Redesigning an antibody against a DUF5666 domain protein, change by change

The target is a DUF5666 domain-containing protein from the bacterial family Dermacoccaceae, and the binder is an antibody Fv, a heavy chain variable domain (HC) paired with a light chain variable domain (LC). All structures here are models, and every verdict on binding comes from a model's confidence in the interface rather than from a laboratory measurement.

Target: MNIQRTTLVIALAAATSLTASACSQGSGEDQASGPTKTAHLSHSFDVTDQRAVAGWSDRIFVGTVEAKTGSKSRVKDLPAGQWKVRVKETIKGPQLQVQTVSQTGGKDADGTVILMDGDPILVKGKTYIFAGRYDPRTDTVVVVSKYGDVPVSDVADTKVNAMKASAKNPKAVHKPAI

Starting design: VH: EVKLEESGGGLVQPGGSMKLSCAASGFDFSFTSMDWVRQSPEKGLEWVAEIKSKARGYAIHYAESVKGRFTVSRDDSKSSVYLQMNSLRAEDTGIYYCSGQAGAYWGQGTLVTVSA VL: QVVLTQSPGIMSASPGEKVTITCSASSSVDFMYWFQQKPGTSPKLWIYSTSNLISGVPARFRGSGSGTSYSLTISRMEAEDAATYYCQQLDDPPYTFGGGTKLEIK

Computed backbone of the complex, before any changes:
């Protein structure tokens, strides 16, 4: 599956990237191995540039996912999830013990899994660097797909230090009013 | 490259019928919701109909102004969406666009003129 | 159905001038979509889900708002920005458009 267009805003590229480890999953009846499609969300800045992500984001923190709390979509016809996160360390923004993040992507109504640029769905119990924009209307941090929900082992992970450095020396980017 | 191409427009008398077609390529059509949008100088852009993707159960919605007269359909094996228009009125005159994925994709449009 | 009222219907702006186009909804909507259209061409999605610029849209564009009040802002008008702009709500069908705002360069 796969594929995208340079001008596409919301596009599904069918890359059925399945999956070297299929034999270990074939024994589980709750296997989440339904069809997977990749979609793309358009961005006004280079999301692969961590300094640009840090400049664009008004909240950056390390946290462990505790629970999925909702599925309200922010983009028509795309699934989404809201996830309660226990904050372990704040890099940018308010010092909070708990924040809710919104990740575009997830299971659609028929069980098809939609991933934004291959951004894996958040996993309960896993720790991530979250970077995104806070939306006070929904009380959620809307994360940058793939590059604003980066898995880490813990707060000592070298990726955490890299994000801290980027947050101290961010690029100026145009910030949407959420 | 995403491409949407409408066809089937033309001149029709009031009360007449016409069927529009839209051929799609360059994206996963069966997983994409499709819309018909029309445009006239008097009203600008006007949403007409939606048919959702397979993943969304092919759900259909119409603008109130066309409900009961227009029927939207799709054929995923042909990557095509259709608009059957019956009981046409002068106010249905305009350019009819095929659009997809919340307006991310647009065709070039096909002109429908309803005139005596 | 939700009625979207754009204001102004027509406006002119000089190069470098700030431009604000508004879209008022008759009832609350969660997100607004904006389209740019130049004569003889199809509409182009310009801003999705209120504030997200489409790739290739200049950074001088901004979308904002909530509830019943939404806007598209150009921080510094350029000649290429002359076009007609439409808002659309996609929360619930019927997915109504605003009446459009024709933006001209002085």

Residues are numbered sequentially along each chain, so antibody positions may differ from the usual numbering schemes.

In the starting model, both chains sit on a patch of the target that is rich in charge. The central feature is the target's loop from K72 to D77, which alternates between positive and negative side chains. The heavy chain meets it with charges of its own: E50 pairs with K76, K52 with D77, and R56 with both D77 and D108. Further out, HC D28 pairs with K37. The light chain brings more aromatic character. F31 packs against R74, Y95 against K76, and Y48 against L41, S42 and V75, while the side chain of Y33 hydrogen-bonds to the backbone of K76. D30 forms a salt bridge with K72, and L53 rests on S44.

Each candidate below alters the working design, meaning the best one so far, and replaces it only if it is predicted to do better.

The first candidate is LC D30Y, in the first CDR loop of the light chain. It is predicted to destabilize the complex strongly, so the starting design remains the working design. The aspartate forms a salt bridge with the target's K72, and the model cannot place the new tyrosine with any confidence. Tyrosine is uncharged and much larger than aspartate, so either the lost charge or the added bulk could be to blame, and this change alone cannot separate them.

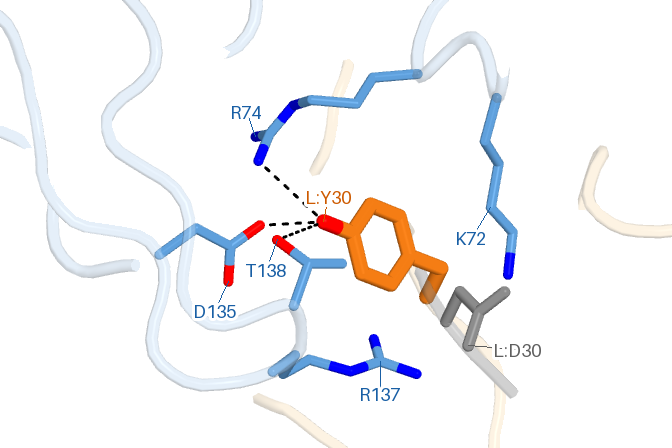
LC D30Y near the target's K72, R74 and R137, with the old side chain in gray, the new one in orange and the target's residues in blue. Dashes in these pictures mark polar contacts in a single prediction; the text goes by what most predictions agree on, which may be fewer bonds.

Next comes HC Q101S, in the third CDR loop of the heavy chain. This candidate outperforms the working design in silico and takes its place. Q101 packs against the target's I10, whereas the serine's side chain hydrogen-bonds to the backbone of L8. A likely reason is that a small polar side chain suits this spot, where target backbone is available for a hydrogen bond. Elsewhere, LC S55 gains a contact with T6.

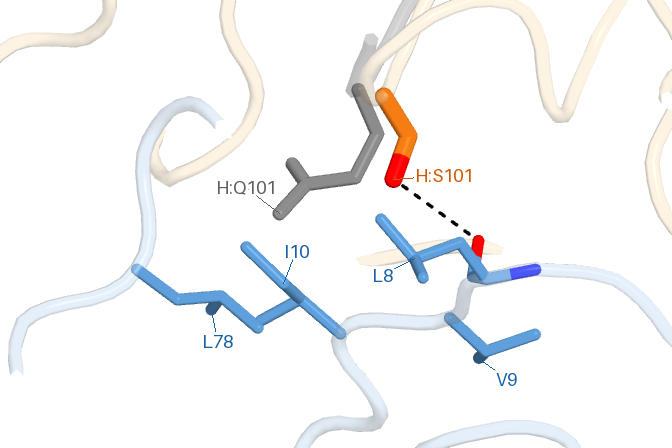
HC Q101S beside the target's L8, V9, I10 and L78.

LC D30Q returns to the light chain position facing K72, this time with a side chain that is polar but neutral. The change is predicted to be neutral, and the working design stays as it is. Aspartate's salt bridge with K72 disappears, as does the hydrogen bond from its backbone to R137; glutamine only grazes R137. LC S55 also loses its contact with T6. Since removing the charge costs little here, the bulky aromatic ring is the likelier problem with tyrosine at this position.

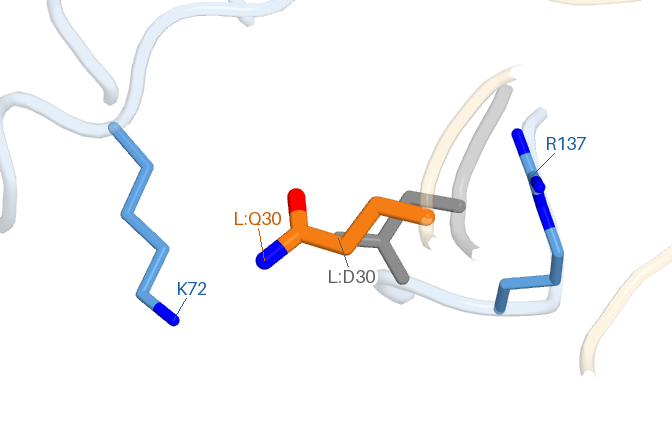
LC D30Q with the target's K72 and R137.

HC D35F replaces a small acidic residue at the end of the first heavy chain CDR with a large aromatic one. It is predicted to be strongly deleterious, and the working design is kept. D35 makes only slight contact with the target's K76, so little direct binding is at stake, and the phenylalanine has no reliable modelled position. The harm may come from forcing a large, greasy side chain into a place that holds a small charged one.

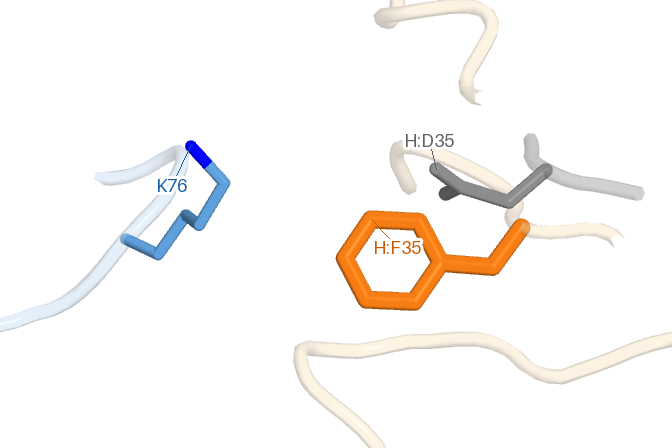
HC D35F near the target's K76.

The next candidate pairs HC R56K + LC S51W, one change in the second CDR of each chain. Together they are predicted to be beneficial, and both carry forward into the working design. The lysine still hydrogen-bonds to the backbone of D77 and packs against that residue, but of arginine's two salt bridges it keeps only the one with D108. On the light chain, S51 merely brushes P176 and A177, while tryptophan packs against W56, R74, R133 and V142. That broad new surface is a plausible source of the gain, although the pairing leaves each change's share unknown.

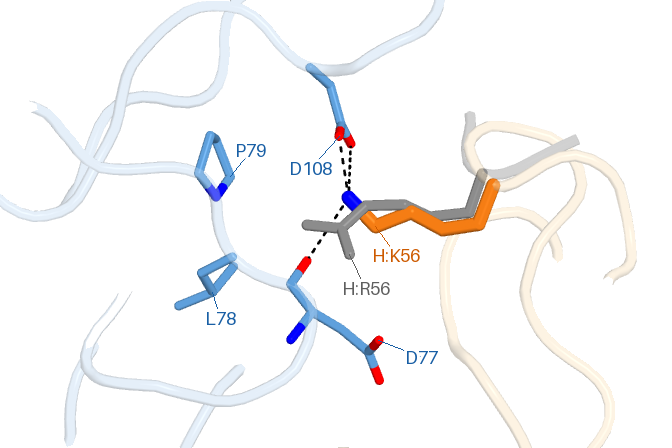
HC R56K with the target's D77, L78, P79 and D108.

HC E50R + LC I54V reverses a charge in the heavy chain's second CDR and trims a side chain in the light chain's second CDR. The pair is predicted to destabilize the complex markedly, so neither change is kept. E50 forms a salt bridge with K76, though it also sits close to the like-charged D77. I54 lies lightly against T7, S42 and S44. Neither replacement is placed with confidence. Arginine would bring a positive charge towards K76, which probably hurts, but the valine's contribution cannot be ruled out.

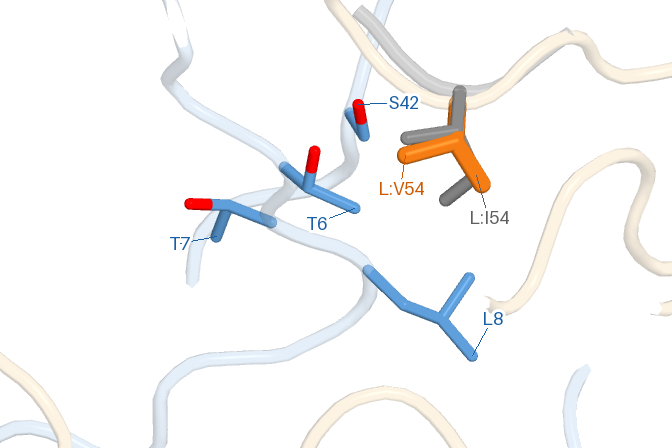
LC I54V laid onto the earlier design's pose, with the target's T6, T7, L8 and S42.

LC L53F enlarges a hydrophobic residue in the light chain's second CDR. This candidate underperforms by a wide margin in silico, and leucine stays. On paper the interface grows: phenylalanine keeps the packing against S44 and adds H174, and the neighboring W51 picks up I178. The contacts therefore do not explain the result.

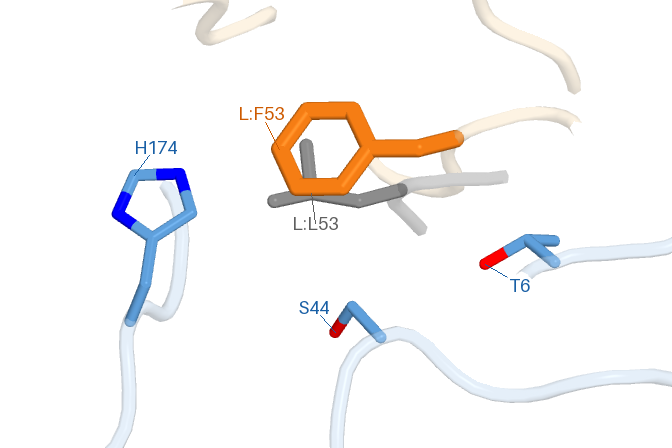
LC L53F with the target's T6, S44 and H174.

LC F31A + LC Y33D strips two aromatic side chains from the light chain's first CDR. The double change is predicted to be highly deleterious and is not adopted. F31 packs against R74, and the side chain of Y33 hydrogen-bonds to the backbone of K76; neither replacement has a dependable modelled position. Losing both rings probably weakens the grip on this loop, but the pair does not show which loss matters more.

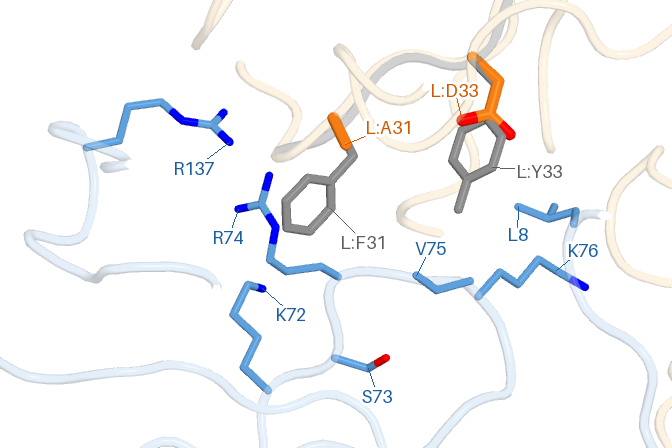
LC F31A and Y33D laid onto the earlier design's pose, with the target's loop from K72 to K76, L8 and R137.

LC Y95D, in the light chain's third CDR, exchanges an aromatic ring for a negative charge facing a lysine. It is predicted to destabilize the complex by a large margin, and the tyrosine is retained. The aspartate does form a salt bridge with K76, in place of tyrosine's packing against the same residue, while W51 loses its contact with R74. The new charge pair evidently does not make up for what is lost, perhaps because aspartate covers far less surface than tyrosine.

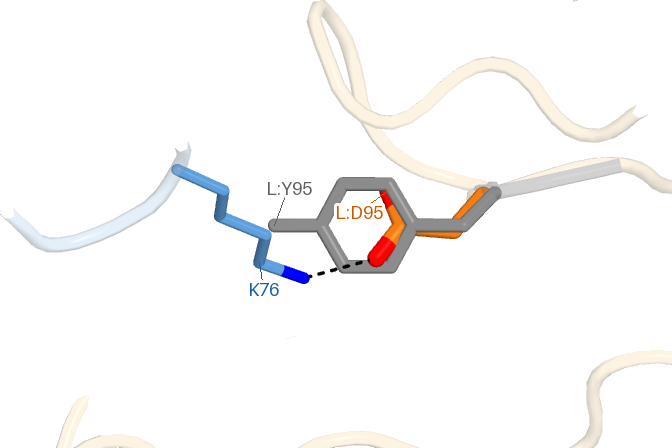
LC Y95D facing the target's K76.

LC F31M + LC Y48W alters one residue in the first CDR and one in the framework. The combination fares far worse than the working design in silico, and both original residues remain. Methionine still packs against R74, as phenylalanine does. Tryptophan at 48 packs against L41 but gives up the contacts with S42 and V75, along with the side chain's hydrogen bond to the backbone of S42. Y33 also loses its hydrogen bond to K76, and W51 exchanges R74 for I178. The lost polar contacts may account for part of the drop, though the two changes cannot be judged separately.

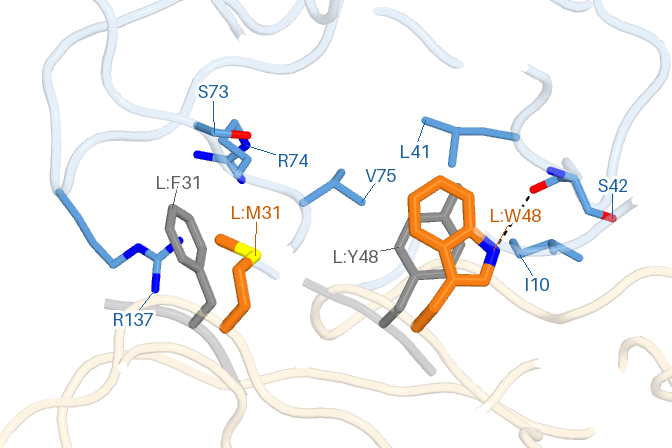
LC F31M and Y48W among the target's L41, S42, R74 and V75.

HC D28L + HC E50D changes two acidic residues on the heavy chain, removing one charge and shortening the other side chain. The pair is predicted to be strongly deleterious, leaving the working design unchanged. D28 packs against A13 and forms a salt bridge with K37; E50 pairs with K76. Neither new side chain is modelled with confidence. Leucine cannot form a salt bridge with K37, which is a likely cost, while aspartate keeps the charge at position 50 but reaches less far.

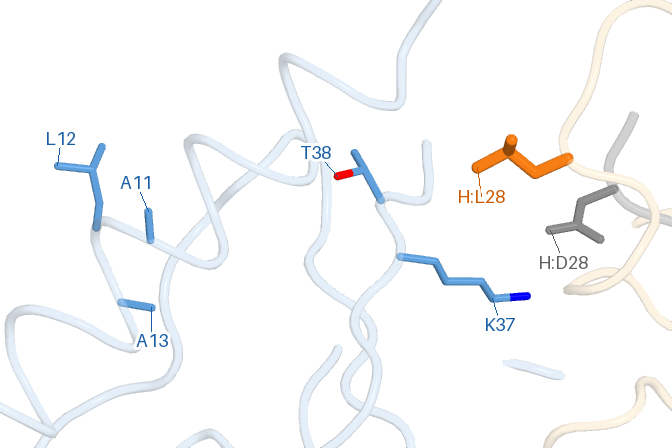
HC D28L with the target's A11, L12, A13, K37 and T38.

LC F31L + LC L53D removes a ring from the first CDR and puts a charge into the second. The complex is predicted to be much less stable, and neither change is retained. L31 packs against both R74 and K76, so that side looks well served. D53, however, leaves S44 for W56, and the whole pose shifts. D30 loses its backbone hydrogen bond to R137, and Y48 loses its contacts with S42. A charged side chain in place of a greasy one at 53 may be what unsettles the arrangement, but the two changes arrive together.

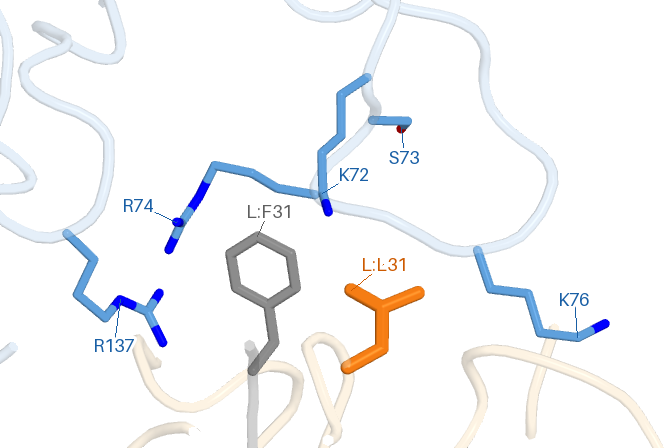
LC F31L with the target's K72, S73, R74, K76 and R137.

HC A102P + LC W51S stiffens the third heavy chain CDR and returns light chain position 51 to its original serine. This candidate falls far short of the working design in silico, so alanine and tryptophan both stay. P102 packs against I10 and K76, where A102 has only slight contact with K76. S51 hydrogen-bonds to the backbone of A177 and I178, but the tryptophan's packing against W56, R74, R133 and V142 is gone. The heavy chain even gains contacts with D77, D108 and D110. Serine is too small to cover the surface tryptophan does, which may explain much of the loss, though proline could share the blame.

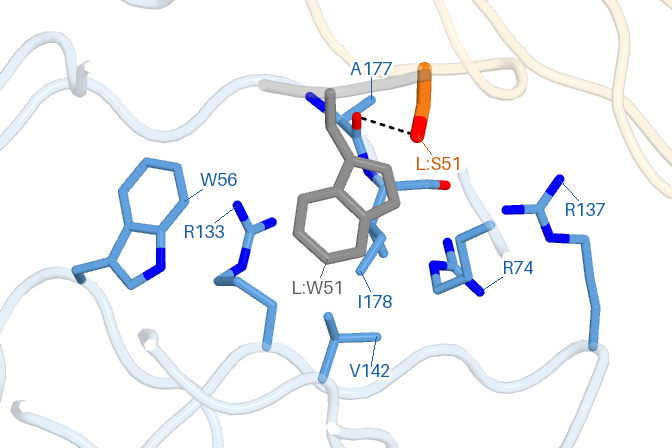
LC W51S with the target's W56, R74, R133, V142, A177 and I178.

LC Y95A revisits the third light chain CDR, this time cutting the side chain down to almost nothing. It is predicted to be severely deleterious, and tyrosine again stays. Y95 packs against K76, and the model has no firm placement for the alanine. With aspartate also failing here despite its salt bridge, the simplest inference is that tyrosine's large ring is what this position needs.

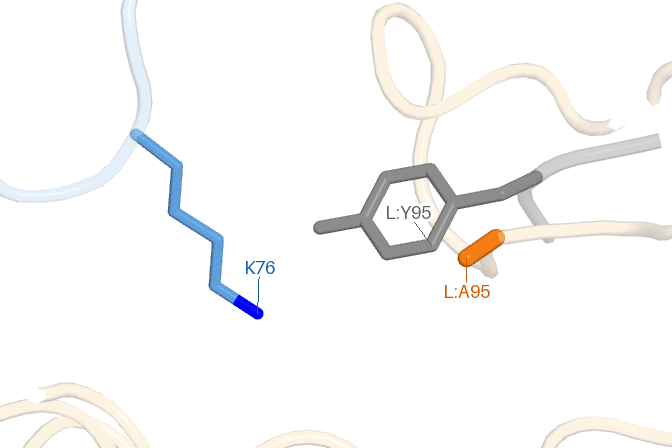
LC Y95A facing the target's K76.

LC L53I + LC I54L swaps the shapes of two neighboring hydrophobic residues. The pair underperforms in silico, by a plain margin rather than a drastic one, and is not kept. I53 still packs against S44, L54 packs more firmly against S42 than I54 does, and W51 gains I178. Nothing in these contacts accounts for the decline.

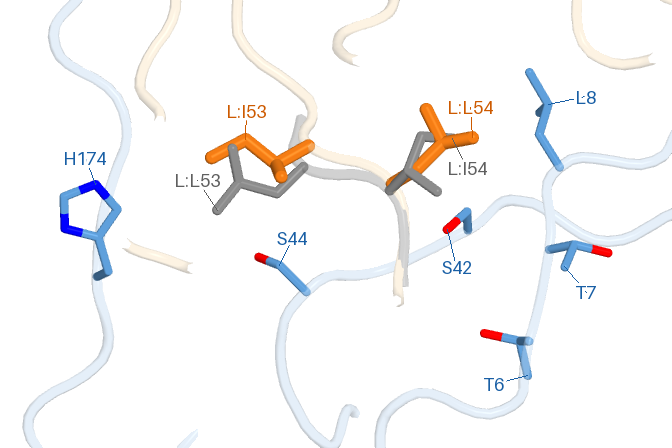
LC L53I and I54L with the target's T7, S42, S44 and H174.

The best design therefore carries three changes from the start: HC Q101S, HC R56K and LC S51W. It is predicted to outperform the starting design by a wide margin, with a confidently modelled interface.

Final design: VH: EVKLEESGGGLVQPGGSMKLSCAASGFDFSFTSMDWVRQSPEKGLEWVAEIKSKAKGYAIHYAESVKGRFTVSRDDSKSSVYLQMNSLRAEDTGIYYCSGSAGAYWGQGTLVTVSA VL: QVVLTQSPGIMSASPGEKVTITCSASSSVDFMYWFQQKPGTSPKLWIYSTWNLISGVPARFRGSGSGTSYSLTISRMEAEDAATYYCQQLDDPPYTFGGGTKLEIK

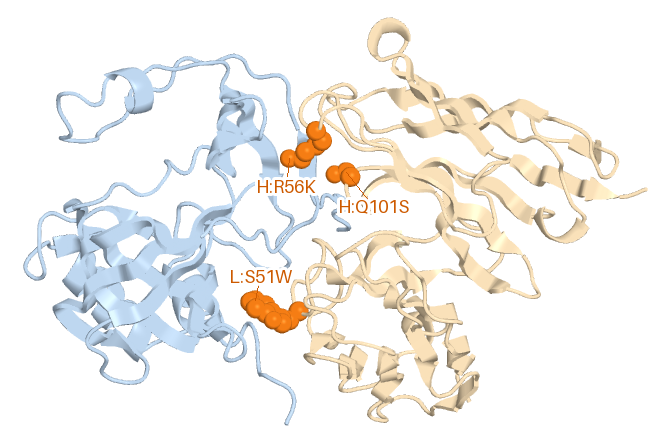
The whole final complex, with the target in pale blue, the binder in pale orange and the changed side chains as orange spheres.

What does this target want from a binder? Above all, the predictions favor large aromatic side chains from the light chain against the loop from R74 to K76. Y95 is the clearest case, since both a small residue and a charged one fail there on their own. F31 and Y33 probably belong to the same group, and Y48 seems to suit its place beside S42 and V75, but those positions were only changed in combination. Tryptophan at LC 51 appears valuable for its broad packing over W56, R74, R133 and V142, again with some doubt, because it arrived and left alongside other changes.

On the heavy chain, the predictions favor charges that match the target's own: acidic residues at 28 and 50, facing K37 and K76, and a basic residue at 56, facing D77 and D108. A small polar serine suits position 101, near the backbone of L8. HC K52 also pairs with D77, but it was never varied.

Some changes look best avoided. Phenylalanine at HC 35 and tyrosine at LC 30 are both predicted to do serious harm, though LC 30 tolerates a neutral glutamine. Leucine remains the best choice tried at LC 53, where phenylalanine fails alone and isoleucine and aspartate fail in company. Finally, extra contacts are a poor guide by themselves: W51 reaches I178 in several candidates, and every one of them is predicted to be worse than the working design.